Mutating an antibody Fv against a four-helix bundle copper-binding protein

The target, a four-helix bundle copper-binding protein from Pseudomonadota: MSQSSHSEHATQTCIDACNLCHQICLHTAMTHCIETSGKHVKAKHLRLMINCAEICQTTGNFQLTGSHFLPRLYELCAEICEACAAECDEIGDMNDCAVACQKCADRCRQMLGAQQ

The starting Fv: VH: QVQLQQSDAELVKPGASVKISCKASGYTFTDYHMHWAKQKPEQGLEWIGYIDPENGNTKYNEKFKGKATLTADKSSSTAYMQLNSLTSEDSAVYFCKRRGVSHWGQGTTLTVSS VL: DIQMTQSPASLSVSVGETVTITCRASENIYRLVAWYQQKQGKSPQLLVYAARRLGDGVPSRFSGSGSGTQYSLKINSLQSEDFGSYYCQHRVDDPLTFGGGTRLEIK

The two are predicted to dock like this:
């Protein structure tokens, strides 16, 4: 019973976006924000980037296991990623992180729309 | 309250250079990149580049490399943009803008005329 | 470089009307777009960032929307102070290019 649906392709695209967002958020937080000085590191911003990295990894893993908790997780992941993208944009000099976060948020919201 | 105060309007001859200043107050100057934009009459806005006042690092729109040079003075909390080899195409209003999406300077009008 | 195509270039409307200004990006900009208002002789002022987030102190009659390559700024119930020029800007990659602008005039 392999009826190809947009949710199969959308699921893999969402997993890829979550994994990339996790990697970029964590790497940017630990290298760009910490190592370039404290000027880009406010506790609020760093905390949000770490939370974004965590939720993206978790959402990716839950998709791989087929968790029935995914609808609530997609919603939370999208919210956190959107906030992270906006803050990366506001800070500046983090365009790759802002783009990765927004891509992840968009894919999570697409997954929510497909399940309606 | 964040303020960006730019230097007065300039009238200069072709071939000259000009240095526009942007004095920051109301925040820690070295915590934020300073961006610059150009607006010609009848035309929209063009992004020029930015400077990191903490370390002097810059990034430029390729269109403005060689034309614009960005510097910053930590002790006076002032960013500068120097424009070289002026032509009539450089006549515009130039804005400084603190990084992010808010806080613009009032603009400096540059007129290049023989 | 990402190009921003803004329309209309000018618009003549009356107080109380609703206006929509659009920007099309040459590629996906992931909702990383800002909208600015500029009064004659003044600097641009932020209205909307991240496609839909209002800047501080911006009246709720302004709203932003869009995704992908197409974005809009909507002004409900125009007030006399809303006349002026409007610009979009993508904030994805350098150069952070602007749309060509929209001049909003009293009919």
């Amino acid at each position: 019973m392999s009826q190809s649906s947009h949710s199969e392709h959308a699921t893999q695209t969402c997993i890829d976006a979550c994994n990339l967002c996790h990697q970029i958020c964590l790497h940017t937080a630990m290298t760009h924000c910490i190592e370039t000085s404290g000027k880009h590191v406010k506790a609020k911003h760093l905390r949000l980037m770490i939370n974004c990295a965590e939720i993206c990894q978790t959402t990716g893993n839950f998709q791989l296991t087929g968790s029935h908790f995914l609808p609530r997780l997609y919603e939370l992941c999208a919210e956190i990623c959107e906030a992270c993208a906006a803050e990366c944009d506001e800070i500046g000099d983090m365009n790759d992180c802002a783009v990765a976060c927004q891509k992840c948020a968009d894919r999570c919201r697409q997954m929510l729309g497909a399940q309606q | 309250q964040v303020q960006l105060q730019q230097s007065d309007a300039e009238l200069v001859k072709p071939g000259a250079s000009v240095k526009i200043s942007c004095k920051a107050s109301g925040y820690t100057f070295t915590d934020y990149h300073m961006h610059w934009a150009k607006q010609k009459p009848e035309q929209g806005l063009e992004w020029i580049g930015y400077i990191d006042p903490e370390n002097g690092n810059t990034k430029y729109n390729e269109k403005f490399k060689g034309k614009a040079t960005l510097t910053a003075d930590k002790s006076s909390s002032t960013a500068y943009m120097q424009l070289n080899s002026l032509t009539s195409e450089d006549s515009a209003v130039y804005f400084c803008k603190r990084r992010g999406v808010s806080h613009w300077g009032q603009g400096t009008t540059l007129t290049v005329s023989s | 470089d990402i190009q921003m195509t803004q329309s209309p270039a000018s618009l003549s409307v009356s107080v109380g009307e609703t206006v929509t200004i659009t920007c099309r990006a040459s590629e996906n900009i992931y909702r990383l777009v800002a909208w600015y208002q500029q009064k004659q002789g003044k600097s641009p002022q932020l209205l909307v960032y991240a496609a839909r987030r209002l800047g501080d102190g911006v009246p709720s009659r302004f709203s932003g929307s869009g995704s992908g390559t197409q974005y809009s700024l909507k002004i409900n119930s125009l007030q006399s102070e809303d006349f002026g020029s409007y610009y979009c800007q993508h904030r994805v990659d350098d150069p952070l290019t602007f749309g060509g602008g929209t001049r909003l005039e009293i009919k």

The site is mostly helical, covering target Glu82 to Ile91 and Asn95 to Asp106, the intervening loop at Gly92 and Asp93, and a neighboring patch around His40. Binder residues are marked VH or VL, and all others belong to the target. Numbering is sequential along each chain, not by an antibody scheme.

All structures and binding changes come from a model's predictions, not from measurements. Each candidate is made from, and compared with, the best design so far, called the incumbent.

Does predicted binding rise with serine in place of VL Arg52?

Result: Yes, it rises. Serine gives up arginine's salt bridge to target Glu82, and VL Arg31 loses its own. However, hydrogen bonds appear between VH His35 and target Asp93, the backbones of VH Gly100 and target Ile91, and the VL Ala50 backbone and target Asp89. The shorter side chain may let the Fv settle better around the loop. This candidate becomes the incumbent.

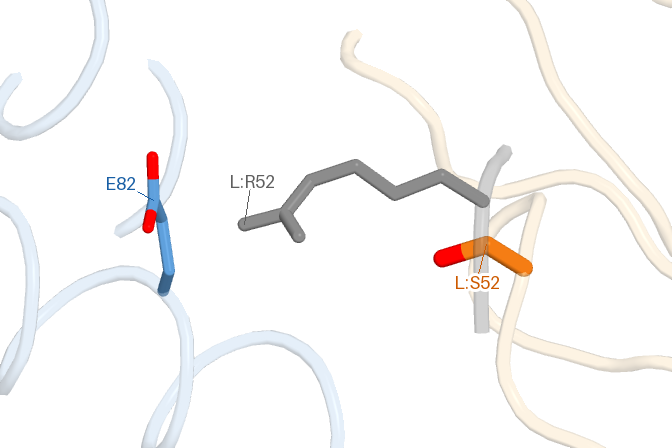
Serine (orange) in place of VL Arg52 (gray), with target Glu82 (blue). Only one of the repeated predictions is pictured each time, with dashes for its possible hydrogen bonds; the text follows the consensus of the predictions, so the two can differ.

What would you expect from glutamate in place of VH Tyr32 together with serine in place of VL Leu32?

Result: Expect much weaker binding. Glutamate loses tyrosine's contact with target His40. Serine hydrogen-bonds to Asp89 but no longer covers Ala98 and Val99 as leucine does. Lost nonpolar contact is a plausible cause, though neither mutation can be singled out. The incumbent stays.

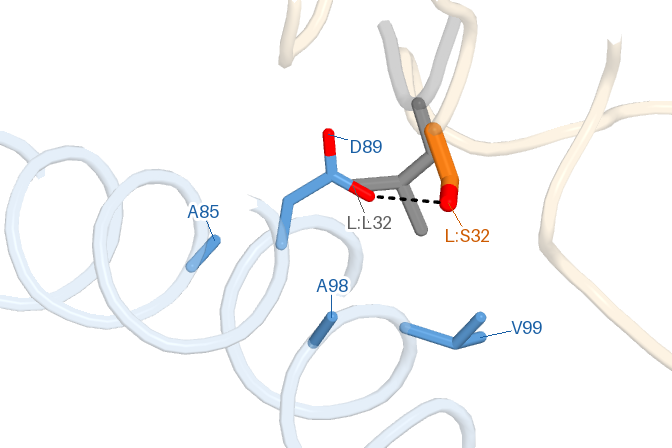
Serine in place of VL Leu32, with target Ala85, Asp89, Ala98 and Val99.

With leucine in place of VH Tyr32, which way, if any, does predicted binding move?

Result: Downward. Leucine rests against target Ile91 instead of His40, and hydrogen bonds disappear between VH His35 and target Asp93 and between VL Arg91 and the target Asp89 backbone. Hydrophobic character alone seems unable to replace the tyrosine ring, and the mutation is dropped.

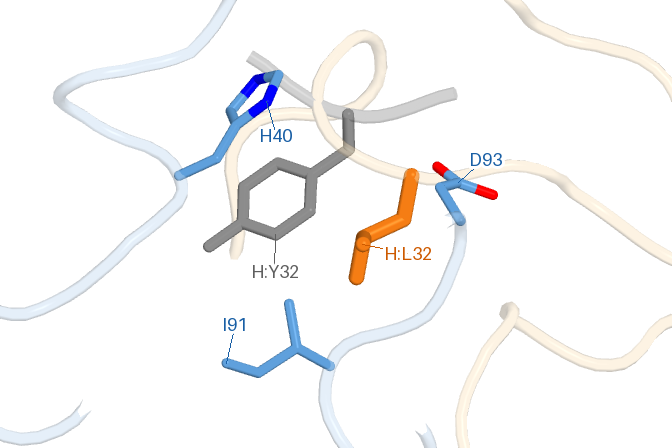
Leucine in place of VH Tyr32, with target His40, Ile91 and Asp93.

Is a candidate with threonine in place of VH Val101 and leucine in place of VL Tyr30 worse at binding than the incumbent?

Result: Yes, it is predicted to be far worse. Threonine only grazes target Glu90, where valine packs. Leucine keeps tyrosine's contacts with Val99 and Lys103 but misses Gln102. VH also loses contacts with Ile91 and Asp93. Either mutation could be responsible, and neither is kept.

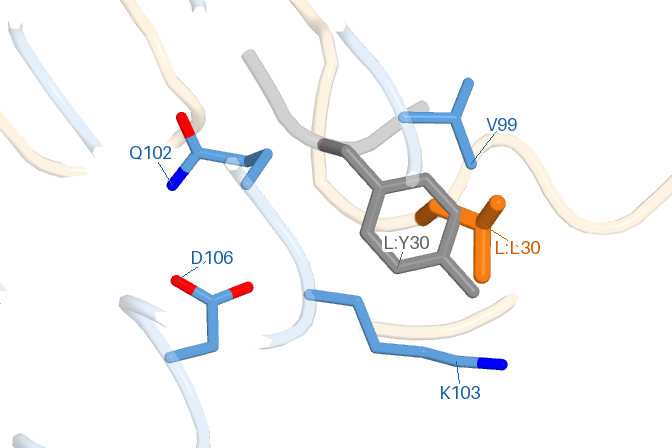
Leucine in place of VL Tyr30, with target Val99, Gln102, Lys103 and Asp106.

If we introduce phenylalanine in place of VH Tyr50, should we expect the binder to improve?

Result: No, expect no meaningful change. Tyrosine only brushes target Asp93, and phenylalanine makes no lasting contact, so the hydroxyl appears dispensable. The backbone hydrogen bond between VH Gly100 and target Ile91 goes without evident cost. The incumbent stands.

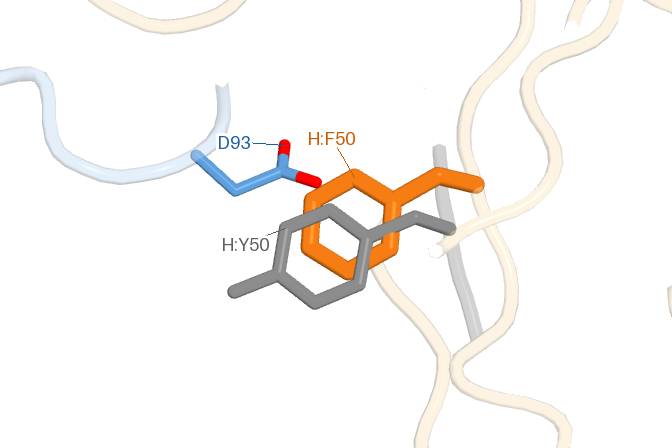
Phenylalanine in place of VH Tyr50, with target Asp93.

Does predicted binding rise with glutamine in place of VL Tyr30 and valine in place of VL Arg91?

Result: No, it falls sharply. In the incumbent, the tyrosine lies across target Val99, Gln102 and Lys103, while the arginine forms a salt bridge with Asp89 and hydrogen-bonds to its backbone. Losing the ring, the charge or both may be to blame, but the model cannot place this candidate reliably, so its contacts are unknown. It is set aside.

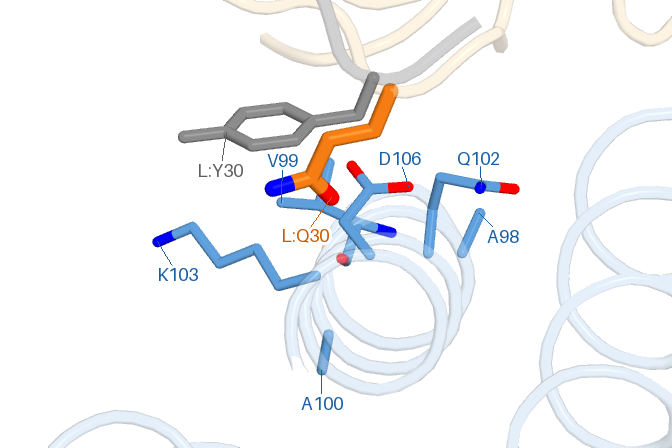
Glutamine in place of VL Tyr30, overlaid on the incumbent's pose, with target residues including Val99, Gln102 and Lys103.

What would you expect from histidine in place of VL Leu32?

Result: Expect weaker binding. Histidine keeps leucine's contacts with target Ala98 and Val99, trades Asp89 for Gln102, and hydrogen-bonds to the Ala98 backbone. The Fv shifts, however, and despite some new VH contacts, VH His33 and VH His35 lose interactions with target Asp93. Leucine probably fits this largely nonpolar spot better than a polar ring, and it stays.

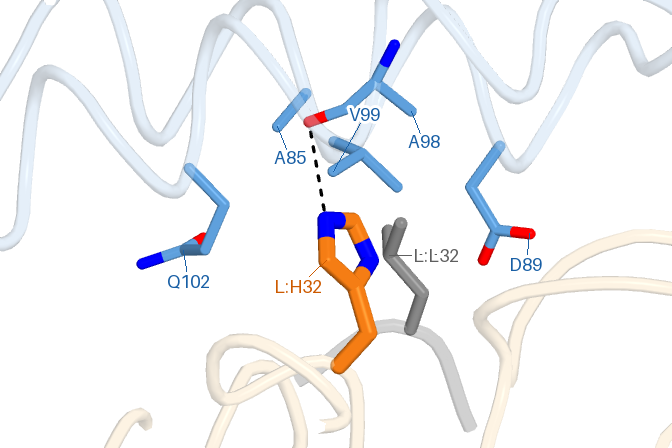
Histidine in place of VL Leu32, with target Ala85, Asp89, Ala98, Val99 and Gln102.

With asparagine in place of both VH His33 and VL Asp93, which way, if any, does predicted binding move?

Result: Upward. Like the histidine, VH Asn33 sits against target Asp93 and hydrogen-bonds to it. Like the aspartate, VL Asn93 only skims target Asn95. The contacts therefore do not explain the gain. Removing a negative charge near an acidic surface might help, but neither mutation is tested alone. Both enter the incumbent.

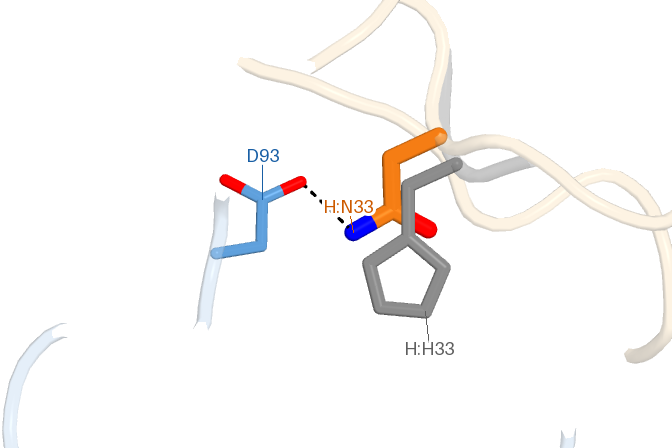
Asparagine in place of VH His33, with target Asp93.

Is a candidate with isoleucine in place of VL Tyr30 worse at binding than the incumbent?

Result: Yes, its predicted binding is far worse. Isoleucine still meets target Val99 and Lys103 but not Gln102, and VL Leu32 and VL Ala50 lose contacts with target Asp89. A short, branched side chain apparently cannot span the helix surface as the ring does. Tyrosine stays.

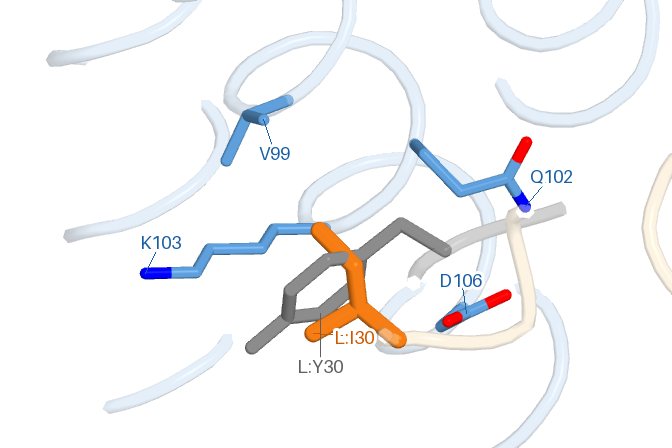
Isoleucine in place of VL Tyr30, with target Val99, Gln102, Lys103 and Asp106.

If we introduce proline in place of VH Gly100 and isoleucine in place of VL Ala50, should we expect improvement?

Result: No, expect a steep decline. Glycine lightly touches target Asp89 through Gly92, whereas proline presses on Glu90. Isoleucine meets Asp89 but loses alanine's backbone hydrogen bond to it and the contact with Ala86. The Fv shifts, and VH Asn33 lets go of target Asp93. Added bulk at either position may crowd the interface, and neither mutation is kept.

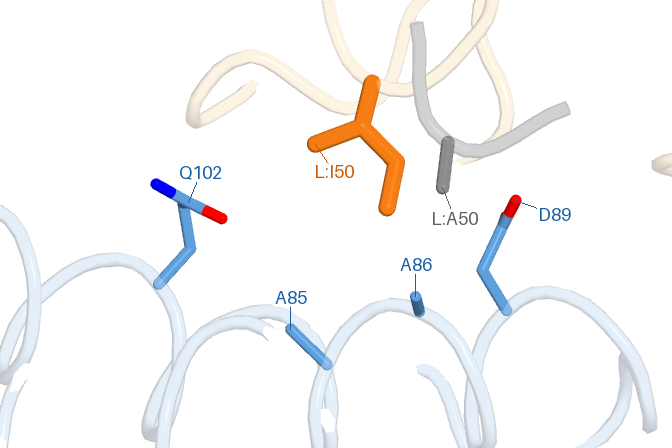
Isoleucine in place of VL Ala50, with target Ala85, Ala86, Asp89 and Gln102.

Does predicted binding rise with tryptophan in place of VL Tyr30?

Result: No, it stays about level. Tryptophan preserves the contacts with target Val99, Gln102 and Lys103 and adds Asp106, while VH Arg99 loses a hydrogen bond to the target Ile91 backbone. An aromatic ring seems to be what counts, with little benefit from extra size. The incumbent keeps tyrosine.

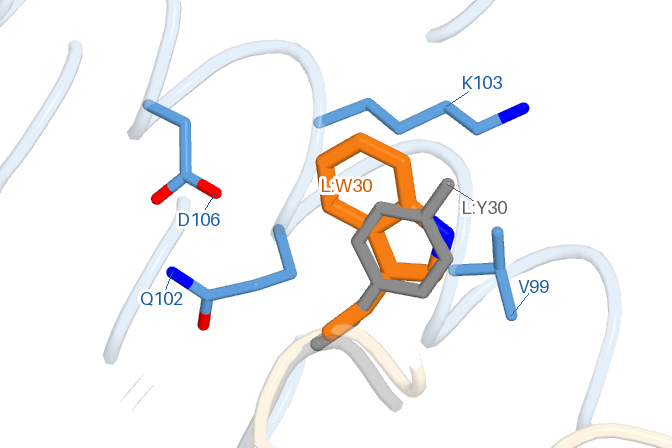
Tryptophan in place of VL Tyr30, with target Val99, Gln102, Lys103 and Asp106.

What would you expect from valine in place of VH Thr28 together with isoleucine in place of VL Tyr30?

Result: Expect weaker binding. Valine loses threonine's faint contact with target His40, and isoleucine again misses Gln102. The decline is milder than with isoleucine alone, perhaps because VH Asp52 gains a salt bridge to target Lys39, but the incumbent holds.

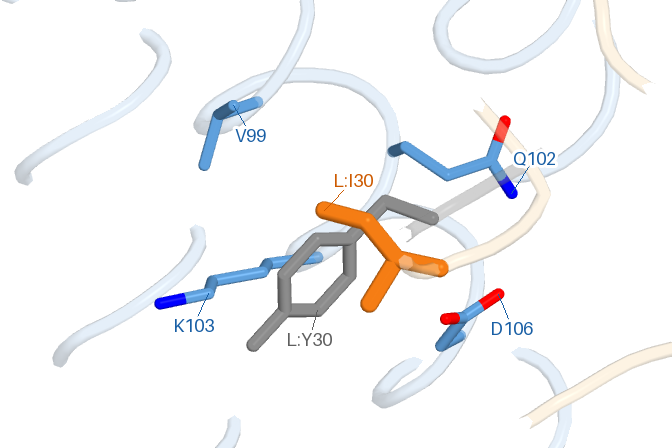
Isoleucine in place of VL Tyr30, shown with target Val99, Gln102, Lys103 and Asp106.

With proline in place of VH Asp31, which way, if any, does predicted binding move?

Result: Upward. Proline stays against target His40, although aspartate's backbone hydrogen bond to it is lost, and VL Arg31 gains contact with target Gln102. Proline may stiffen CDR-H1, and shedding negative charge may suit this acidic site. This candidate becomes the incumbent.

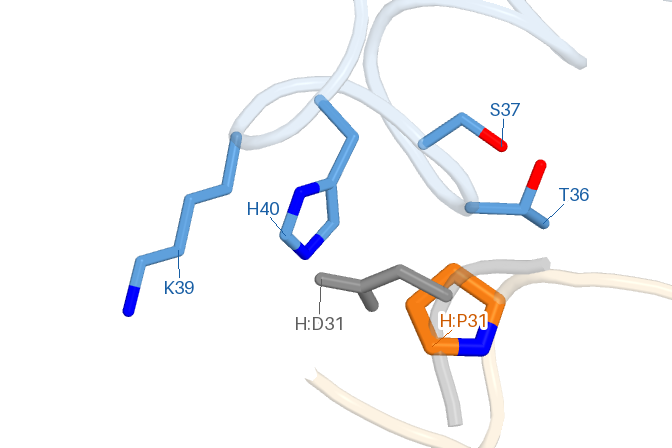
Proline in place of VH Asp31, with target Thr36, Ser37, Lys39 and His40.

Is a candidate with leucine in place of VH Val101 worse at binding than the incumbent?

Result: Yes, it is predicted to be worse. Valine nestles against target Glu90, and their backbones share a hydrogen bond. Leucine holds no stable contact, suggesting that the longer side chain does not fit. A new salt bridge between VH Arg99 and target Asp93 does not compensate, and valine stays.

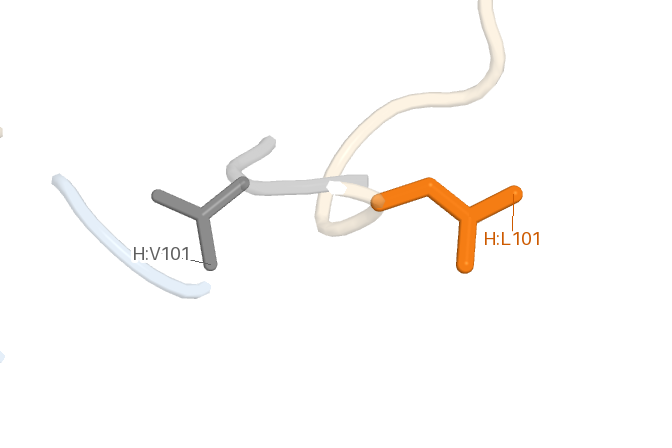
Leucine in place of VH Val101, with the incumbent overlaid on the new pose and no target residue near enough to draw.

If we introduce glutamate in place of VH Arg99, should we expect improvement?

Result: No, expect a decline. Arginine hydrogen-bonds to the target Gly92 backbone and lies against Asp93. Glutamate trades that bond for a salt bridge to Lys39 but puts a negative charge beside Asp93, and VL Ala50 loses its hydrogen bond to target Asp89. Repulsion and lost bonds probably outweigh the gains, and the mutation is dropped.

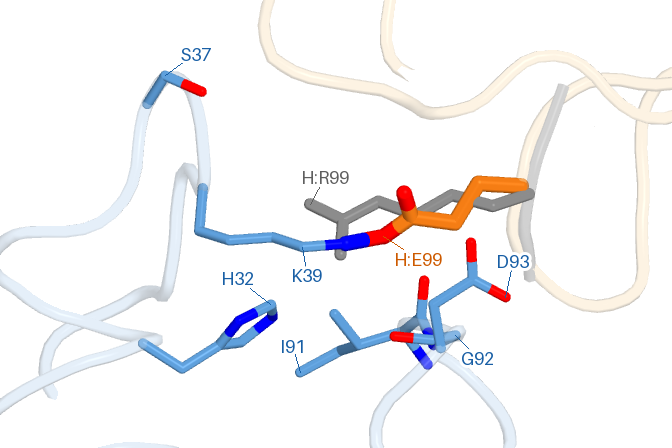
Glutamate in place of VH Arg99, with target residues including Lys39, Gly92 and Asp93.

Does predicted binding rise with leucine in place of VL Val33?

Result: No, it stays roughly flat. Neither side chain makes lasting contact with the target, which probably explains why this conservative mutation matters little. The incumbent is unchanged.

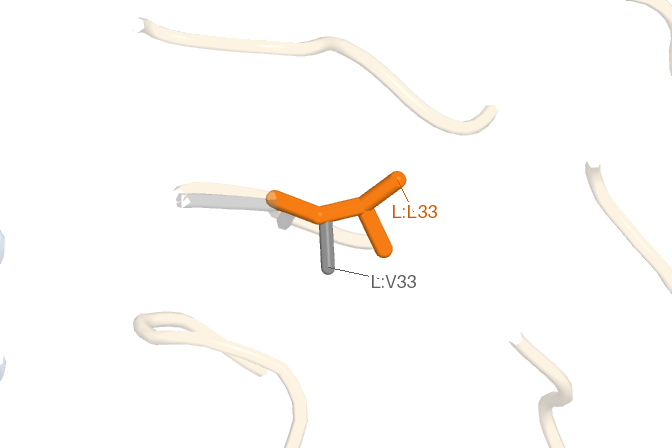
Leucine in place of VL Val33, with no target residue near enough to draw.

The best design overall has serine in place of VL Arg52, asparagine in place of both VH His33 and VL Asp93, and proline in place of VH Asp31. Its predicted binding is far better than that of the starting Fv, and its interface is modelled with confidence.

Its sequence: VH: QVQLQQSDAELVKPGASVKISCKASGYTFTPYNMHWAKQKPEQGLEWIGYIDPENGNTKYNEKFKGKATLTADKSSSTAYMQLNSLTSEDSAVYFCKRRGVSHWGQGTTLTVSS VL: DIQMTQSPASLSVSVGETVTITCRASENIYRLVAWYQQKQGKSPQLLVYAASRLGDGVPSRFSGSGSGTQYSLKINSLQSEDFGSYYCQHRVNDPLTFGGGTRLEIK

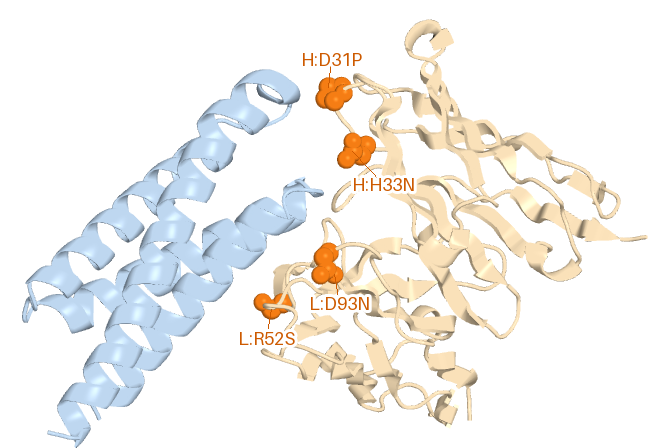
The final complex, with the target pale blue, the binder pale orange and the mutated side chains as orange spheres.

The predictions favor a binder that meets the target's acidic residues with positive charges and hydrogen-bond donors. VL Arg91 pairs with target Asp89, VL Arg31 with Glu82 and VL Arg53 with Glu87, while VH Asn33, VH His35 and VH Arg99 engage the loop at Gly92 and Asp93. Not every salt bridge is worth keeping, however, since serine does better than arginine at VL 52.

They also favor an aromatic ring at VL 30 across target Val99, Gln102 and Lys103, leucine at VL 32 over Ala98 and Val99, and proline at VH 31 and tyrosine at VH 32 against His40. Valine suits VH 101 beside target Glu90.

The predictions argue against aliphatic replacements for VL Tyr30 or VH Tyr32, histidine at VL 32, leucine at VH 101 and a negative charge at VH 99. Keeping VH 100 and VL 50 small also looks prudent, although larger residues there are tested only together.